A phenylalanine on a strand of the target offers a binder two things at once: a broad aromatic ring to press against, and a stretch of backbone whose polar groups can take hydrogen bonds. The target is an IS200-like transposase from Dysgonomonas, a member of a family of enzymes that move DNA segments by cutting and rejoining strands. The sequence used here may be one domain of it.

Target sequence: MTYTSATYSKRKNIRLQGYDYSSEGLYFVTICTQNMKCIFGEVTDGKIEYRDSDVGAGLCSALNSKIVHLSDIGVIVQNQWLSLPQRFPTIELFNFIVMPNHFHGIIHIRTEQNPAPTLSDIICAFKSITTKIRNKSFHTTGQKIWQRNYYEHIIRNDRSLIQIADYISSNPVNWQSDRYYKN

The binder is a small helical protein of 92 residues.

Starting binder sequence: SEREARRIFREALRLFFMLSNLSRIGLGSEEARRVYKEVLREYLRVLEELAEASEGLYREMKRVQEMLLRKNPEFRVRYPQMLEEVRREERQ

A model of the two together, with the target as the first chain:
């Protein structure tokens, strides 16, 4: 998890060093819930069944796993993130994860088109539509889902991209030791 | 060129990460399975392009692939299943 602390502590002060991905608009973002409340779901122990060729025909094996069970609100967040390219055709989505009290995503924004949306525009739209849908569905108008700010990091090279993607994929397994963990 | 090979490598990463997302979201519907296979076919095509462009980056992609599969149980289960299905369909 070496990049999460350094990423947040340096996000606003990072200077570009030679050639890197920063000119291509590739970002790692983290958006946290209001008061870090675990409204998007929970991480539980589970088993993933599969057919194991080593145990013979018709037999199944199981892997122990940490599974994020999304709440209805968590599903709204997932679906609206996946829908962003329909609204903003200049973006491409990489990895993402909806955790109980925060969201991580990697997003590529093509910036050579004018006018192009900024990362701030896209995140603002994402927060707005998820809040609107939740409030209409659950009659919670006026309640906040998200903290006002978000964290961003410019992804500068292939190694950083791979490390961040690995972090995202491993988030459920590492939830209890995560800096955002709240029981 | 090296720049072109790096571009292909990043596209391979993107497609593989998308397969990771889809594995975690679930393959419970026929539509979800169809989308997965479509992405997987594109990933396999991009891997072939990568191998032609740079043997070194191809081997690096295979190492990254192994690492991510090892660390993600849903992905480790779903990827071989879908790969087998895609290969079976191509033989028909």
């Amino acid at each position: 998890m070496t990049y999460t602390s350094a990423t947040y502590s340096k996000r606003k002060n990072i200077r570009l060093q030679g050639y890197d991905y920063s000119s291509e608009g590739l970002y790692f973002v983290t958006i946290c819930t209001q008061n870090m409340k675990c409204i998007f779901g929970e991480v539980t122990d589970g088993k993933i069944e599969y057919r194991d060729s080593d145990v013979g025909a018709g037999l199944c094996s199981a892997l122990n796993s940490k599974i994020v069970h999304l709440s209805d609100i968590g599903v709204i967040v997932q679906n609206q993130w996946l829908s962003l390219p329909q609204r903003f055709p200049t973006i491409e989505l990489f990895n993402f994860i909806v955790m109980p009290n925060h969201f991580h995503g990697i997003i590529h924004i093509r910036t050579e088109q004018n006018p192009a949306p900024t990362l701030s525009d896209i995140i603002c739209a994402f927060k707005s539509i998820t809040t609107k849908i939740r409030n209409k569905s659950f009659h919670t108008t006026g309640q906040k889902i998200w903290q006002r700010n978000y964290y961003e990091h410019i992804i500068r090279n292939d190694r950083s991209l791979i490390q961040i993607a690995d972090y995202i994929s491993s988030n459920p397994v590492n939830w209890q030791s995560d800096r955002y963990y709240k029981n | 060129s090296e720049r072109e090979a790096r571009r292909i490598f990043r596209e391979a990463l993107r497609l593989f990460f998308m397969l990771s997302n889809l594995s975690r979201i679930g393959l419970g519907s026929e539509e979800a399975r169809r989308v997965y296979k479509e992405v997987l076919r594109e990933y396999l095509r991009v891997l072939e392009e990568l191998a032609e462009a740079s043997e070194g980056l191809y081997r690096e992609m295979k190492r990254v692939q192994e690492m991510l599969l090892r660390k993600n149980p849903e992905f480790r289960v779903r990827y071989p299943q879908m790969l087998e299905e895609v290969r079976r369909e191509e033989r028909q």

The phenylalanine is the target's Phe94. Beside it run Glu92, Leu93, Asn95 and Phe96 on the same strand. On one side lies a target helix with Asp158, Leu161, Ile162, Ala165 and Asp166; on another, strand residues Ile48 and Tyr50. The binder's first helix covers most of this site. Its Phe17 sat against the target's Phe94, Asn95, Leu161 and Ala165, while its Asn21 and Arg24 side chains hydrogen-bonded to the target's strand backbone. The binder's third and fourth helices reached the target's helix and the Ile48 strand. Every structure and every outcome described here was computed; none was measured in a laboratory.

The first step was Arg14Val, in the middle of the binder's first helix. Computed binding stayed about the same, so the baseline was kept. Arg14 had rested against the target's Phe94, and Val14 did too, although the pose shifted and the binder's Asn21 lost its hydrogen bond to the Phe96 backbone. A plausible reading is that valine's smaller nonpolar side chain was still enough to cover part of the aromatic ring.

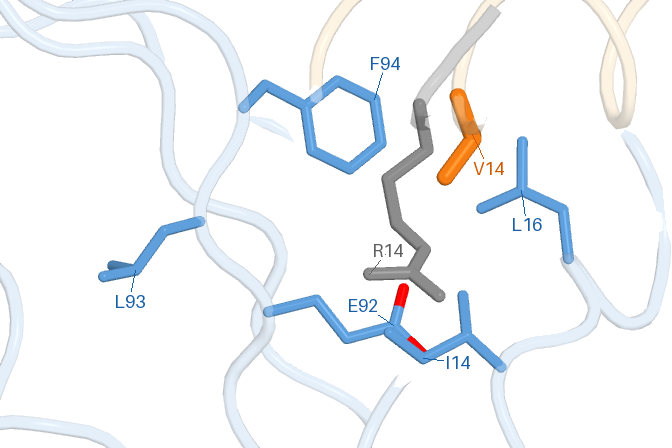
Arg14Val in close-up, with the old side chain in gray, the new one in orange and target residues including Glu92, Leu93 and Phe94 in blue. Each close-up shows one of several predicted models, with close polar atoms joined by dashes; the description keeps to bonds found in a majority of the models.

The next step tried Arg14Gly at the same position. Computed binding went down by a large margin, and the baseline stood. Where Arg14 had lain against the target's Phe94, Gly14 made only marginal contact with it, and the pose shifted. Since valine had been tolerated here, the likely problem was the missing side chain rather than the missing charge. Glycine also loosens helices, which may have added to the loss.

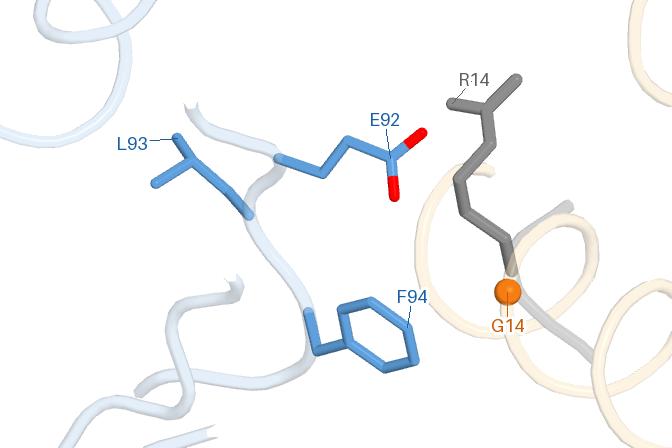
Arg14Gly in close-up, beside the target's Glu92, Leu93 and Phe94.

Arg10Glu came next, one helical turn before Arg14. It was predicted to destabilize the complex severely, and was not carried forward. Arg10 had formed a salt bridge with the target's Glu24 and touched Tyr21. With Glu10, the predicted placement of the binder was no longer reliable, so its new contacts cannot be read. The reversal of charge offers a simple explanation: a negative side chain would be expected to repel Glu24 where a positive one had attracted it.

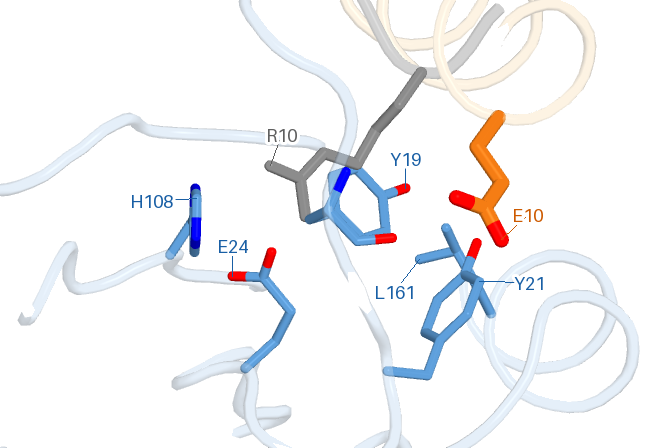
Arg10Glu in close-up, with the target's Tyr19, Tyr21, Glu24, His108 and Leu161.

Phe17Pro followed, at the center of the first helix. This substitution was computed to be unfavorable, and the baseline was unchanged. Phe17 had filled a pocket lined by the target's Phe94, Asn95, Leu161 and Ala165; Pro17 kept only Asn95. The pose shifted, and the binder's Asn21 lost its hydrogen bond to the Phe94 backbone. Proline removes the aromatic ring and also disrupts helices, so the two effects cannot be separated here.

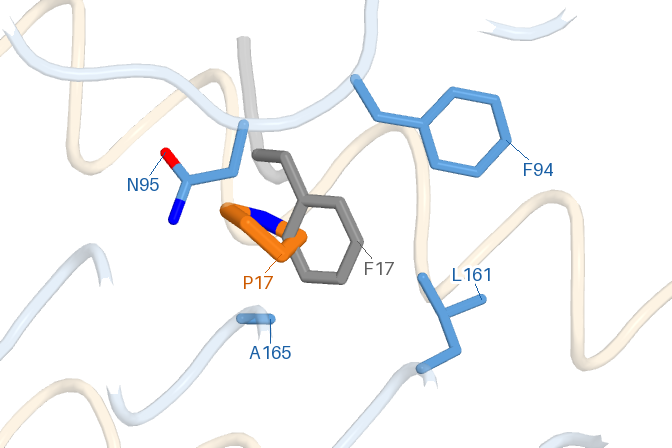
Phe17Pro in close-up, with the target's Phe94, Asn95, Leu161 and Ala165.

At Val77Tyr, on the binder's fourth helix, computed binding barely moved. The baseline kept its valine. Val77 had touched the target's Ile48 and Tyr50, and Tyr77 held both while adding Glu49. The larger aromatic side chain evidently fit in the model, but the extra contact brought no clear predicted gain.

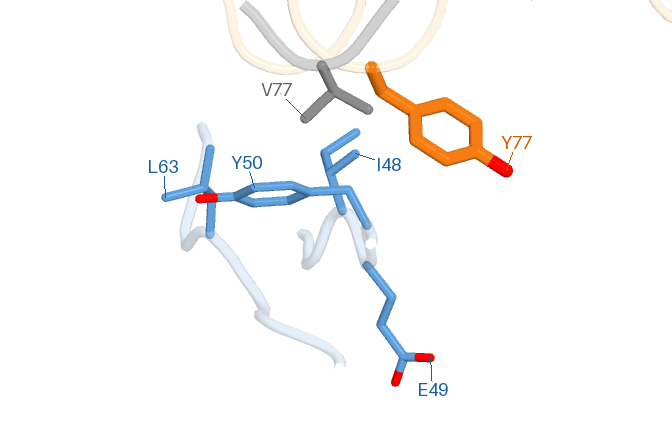
Val77Tyr in close-up, with the target's Ile48, Glu49, Tyr50 and Leu63.

Leu13Trp put a much larger side chain on the first helix. Computed binding fell sharply, and the step was dropped. Leu13 had sat against the target's Ile162. Trp13 instead reached Phe94, Leu161 and Ala165 and hydrogen-bonded with Asn95, but the pose shifted. The binder's Phe17 lost Leu161, and Asn21 lost its hydrogen bonds to the backbone of both Phe94 and Phe96. Tryptophan was probably too bulky for the space leucine had occupied, and its own new contacts did not make up for those displaced.

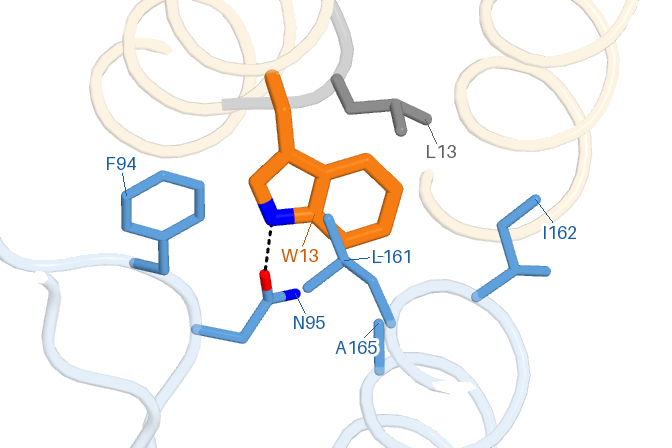
Leu13Trp in close-up, with the target's Phe94, Asn95, Leu161, Ile162 and Ala165.

Gln81Thr, further along the fourth helix, left the prediction essentially where it was. The baseline did not change. Gln81 had only grazed the target's Tyr50 and Arg51, and Thr81 made no lasting contact. With so little contact to lose, a flat result is unsurprising.

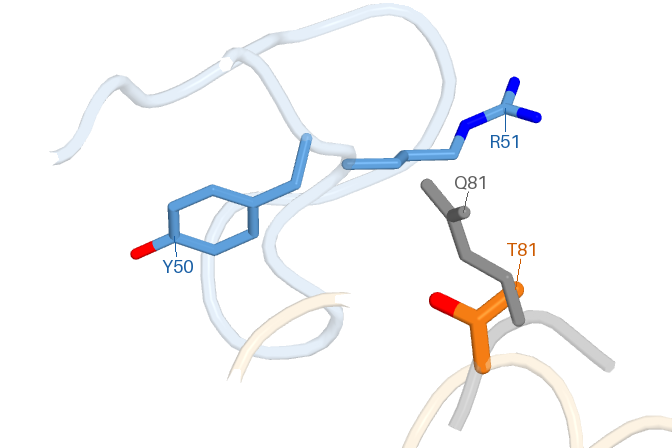
Gln81Thr in close-up, with the target's Tyr50 and Arg51.

Ser20Gly altered a residue on the first helix, beside Asn21. Computed binding went up, and Gly20 became part of the baseline. Ser20 had made only slight contact with the target's Ser169, and Gly20 made none. The pose shifted, however: the binder's Arg6 gained Tyr19, Arg14 gained Leu93 and Asn21 gained Asn95, while Asn21 gave up its hydrogen bond to the Phe94 backbone. Glycine's small size may have let the helix settle differently, but the contacts do not establish why the prediction improved.

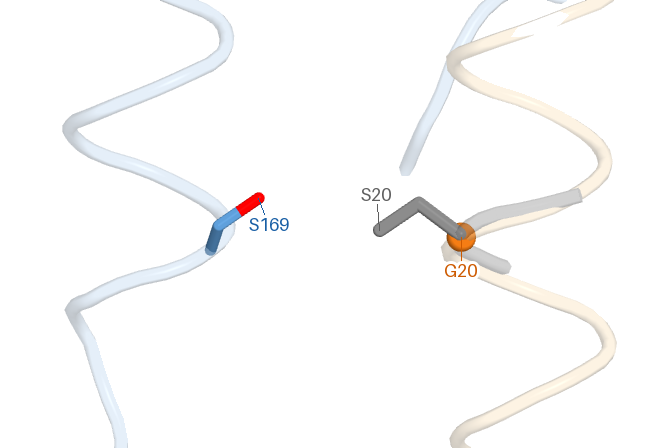
Ser20Gly in close-up, beside the target's Ser169.

Against this new baseline, Ile25Gln changed a residue near the end of the first helix. It was predicted to weaken binding, and Ile25 was retained. Ile25 had lain against the target's Gln78; Gln25 made only faint contact with Gln78 and Leu82. Swapping a nonpolar side chain for a polar one likely cost some greasy contact without a new hydrogen bond to compensate.

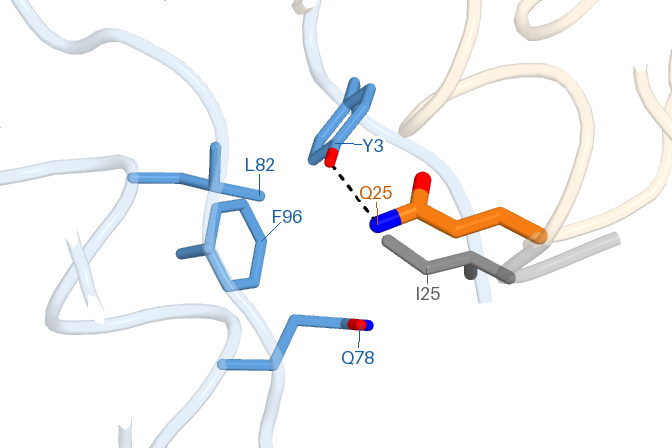
Ile25Gln in close-up, with the target's Tyr3, Gln78, Leu82 and Phe96.

Arg6Trp moved to the start of the first helix. The computed result was a near tie, so the baseline remained. Arg6 had paired its positive charge with the target's Asp158 and touched Tyr19. Trp6 lost the salt bridge but covered Gly18, Tyr19 and Asp158. Broad aromatic contact may have offset the lost charge pairing.

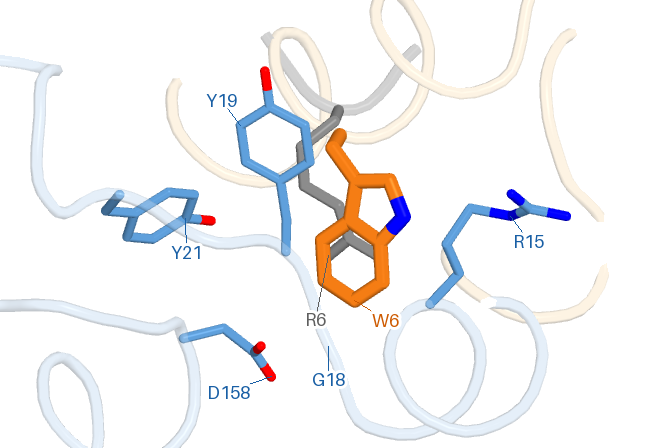
Arg6Trp in close-up, with the target's Arg15, Gly18, Tyr19, Tyr21 and Asp158.

Arg6Glu gave the same position a negative charge. Computed binding went down, and the baseline kept Arg6. The salt bridge with the target's Asp158 and the contact with Tyr19 both vanished, and Glu6 found no stable partner. The pose shifted, and the binder's Arg10 turned to Asp158, abandoning its salt bridge with Glu24 and its contact with Phe94. Repulsion between Glu6 and the nearby Asp158 is a reasonable inference, particularly as uncharged tryptophan had been tolerated.

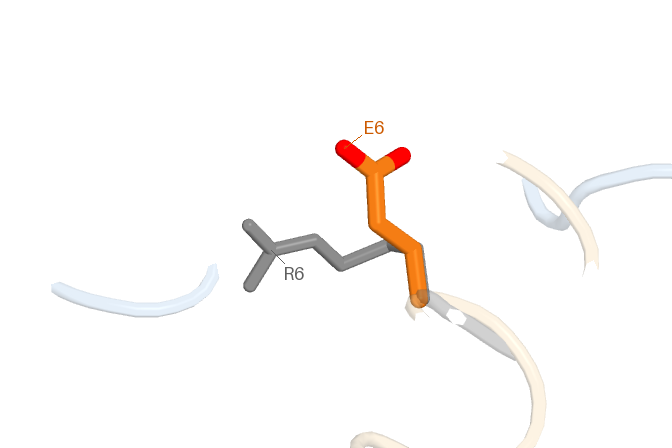
Arg6Glu in close-up, with the old binder laid onto the new pose and no target residue close enough to be drawn.

Arg6Lys restored a positive charge there. The prediction was about level with the baseline, which was left alone. Lys6 made no lasting contact, losing both the Asp158 salt bridge and the Tyr19 contact. Together with the tryptophan result, this suggests that the salt bridge itself was not essential to the prediction.

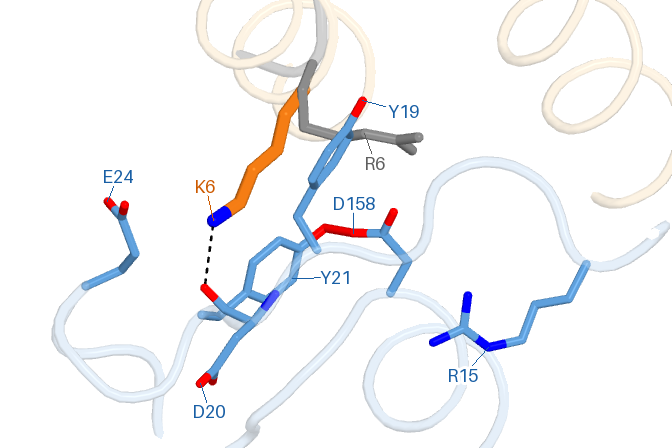
Arg6Lys in close-up, with the target's Arg15, Tyr19, Asp20, Tyr21, Glu24 and Asp158.

Arg3Asn, near the binder's first residue, made no appreciable difference to computed binding. Arg3 stayed in the baseline. It had only brushed the target's Tyr19, and Asn3 did not hold even that, so little was at stake.

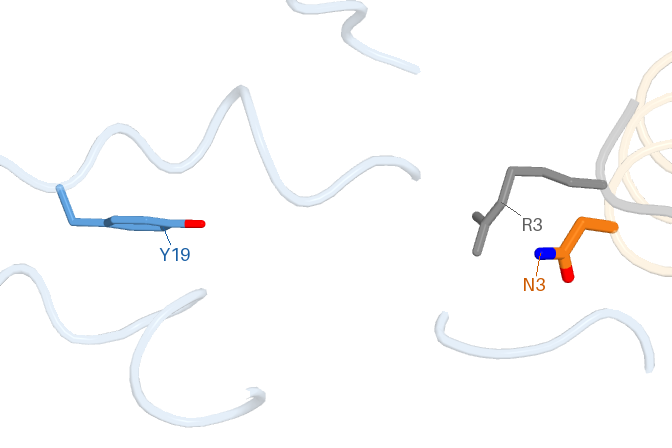
Arg3Asn in close-up, beside the target's Tyr19.

Asn72Tyr changed the loop between the binder's third and fourth helices. It was predicted to stabilize the complex, and Tyr72 joined Gly20 in the baseline. Asn72 had been at the margin of the interface, just reaching the target's Ser169. Tyr72 lay against Ser169 and Ser170 and hydrogen-bonded to Asp166, including its backbone. Tyrosine's size and its polar hydroxyl group together probably suited this patch of small and polar target residues.

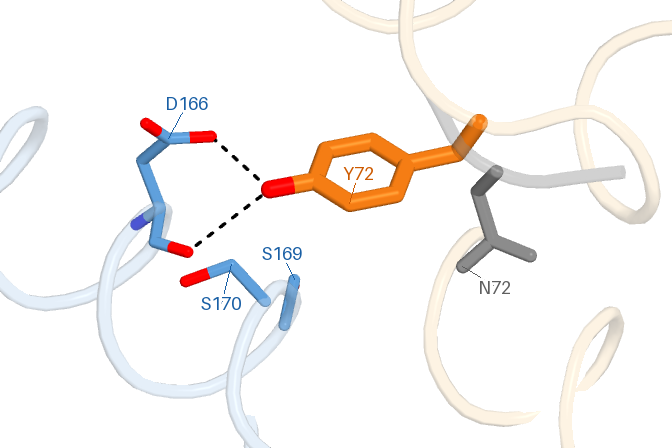
Asn72Tyr in close-up, with the target's Asp166, Ser169 and Ser170.

With both changes in place, Met18Gln was tried on the first helix. Computed binding was practically unchanged, and Met18 remained. Met18 had made slight contact with the target's Leu93, whereas the side chain of Gln18 hydrogen-bonded to the Leu93 backbone. The new polar contact may simply have balanced what was lost with the nonpolar side chain.

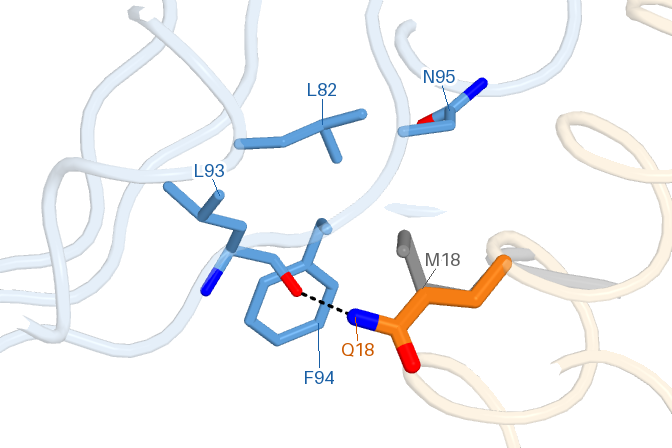
Met18Gln in close-up, with the target's Leu82, Leu93, Phe94 and Asn95.

Arg10Phe returned to the arginine facing the target's Glu24. It was computed to be highly unfavorable, and Arg10 was kept. Phe10 lost the salt bridge with Glu24 but gathered contacts with Tyr19, Tyr21, Leu26, Phe94 and Leu161. The pose shifted, costing the binder's Arg14 its contact with Leu93 and Phe17 its contact with Ile162. Losing the positive charge opposite Glu24 is the likeliest cost, and broad aromatic contact did not repay it in the prediction.

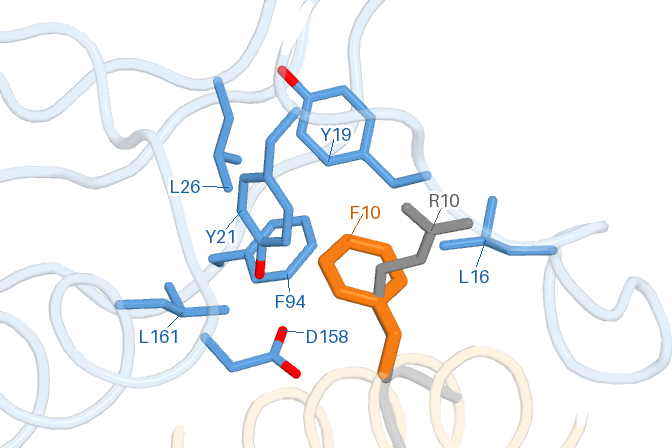
Arg10Phe in close-up, with the old binder laid onto the new pose and the target's Leu16, Tyr19, Tyr21, Leu26, Phe94, Asp158 and Leu161.

Glu74Trp altered the fourth helix near the target's Ile48. Computed binding held steady, and the baseline kept Glu74. Glu74 had rested against Ile48; Trp74 made only light contact with Ile48, Ser65 and Ser169. Its large ring was therefore poorly used, which fits the absence of a predicted gain.

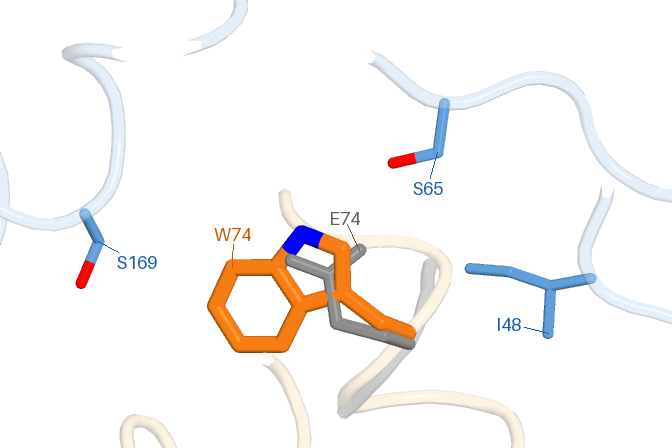
Glu74Trp in close-up, with the target's Ile48, Ser65 and Ser169.

The overall best design was the one carrying Ser20Gly + Asn72Tyr, and its computed binding was far better than that of the starting binder.

Final binder sequence: SEREARRIFREALRLFFMLGNLSRIGLGSEEARRVYKEVLREYLRVLEELAEASEGLYREMKRVQEMLLRKYPEFRVRYPQMLEEVRREERQ

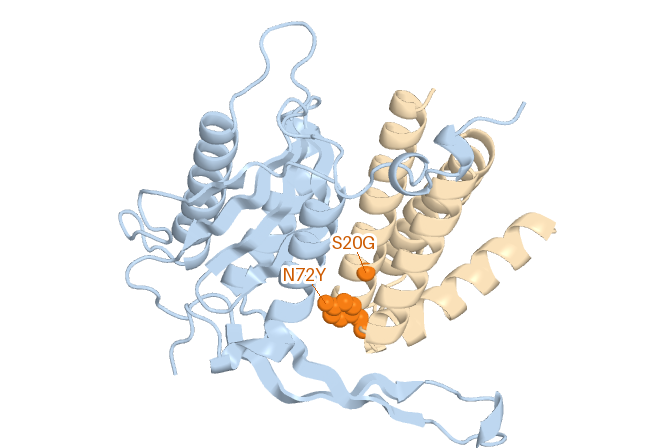
The whole final complex, with the target in pale blue, the binder in pale orange and the side chains that differ from the start, at Gly20 and Tyr72, as orange spheres.

The predictions favor a binder whose first helix lies along the target's Phe94 strand and the neighboring helix. Position 10 wants arginine: both a negative and an aromatic replacement were predicted to be very costly opposite the target's Glu24. Position 6, near Asp158, accepts arginine, lysine or tryptophan, but glutamate should be avoided. Position 14 needs a side chain with some bulk against Phe94; arginine and valine both serve, while glycine does not.

Deeper in the site, position 13 suits leucine and not tryptophan, and position 25 favors nonpolar isoleucine over glutamine. Phenylalanine fits well at position 17, where proline should be avoided, though that test cannot say how much the ring matters apart from the helix. Glycine is favored at position 20, for reasons that remain unclear. In the loop, tyrosine at position 72 is favored where it can meet Asp166, Ser169 and Ser170.

Positions 3, 18, 74, 77 and 81 tolerated the substitutions tried, so they look like poor places to seek large predicted gains, at least with those residues. The binder's Asn21, Arg24 and Lys71 were never varied; their modelled polar contacts with the Phe96 backbone and Asp166 are reasons to keep them, not proof that they are needed. The broader lesson is to match charge around Glu24 and Asp158, fill the space by Phe94 without overfilling it, and not to assume that a larger side chain with more to touch will improve predicted binding.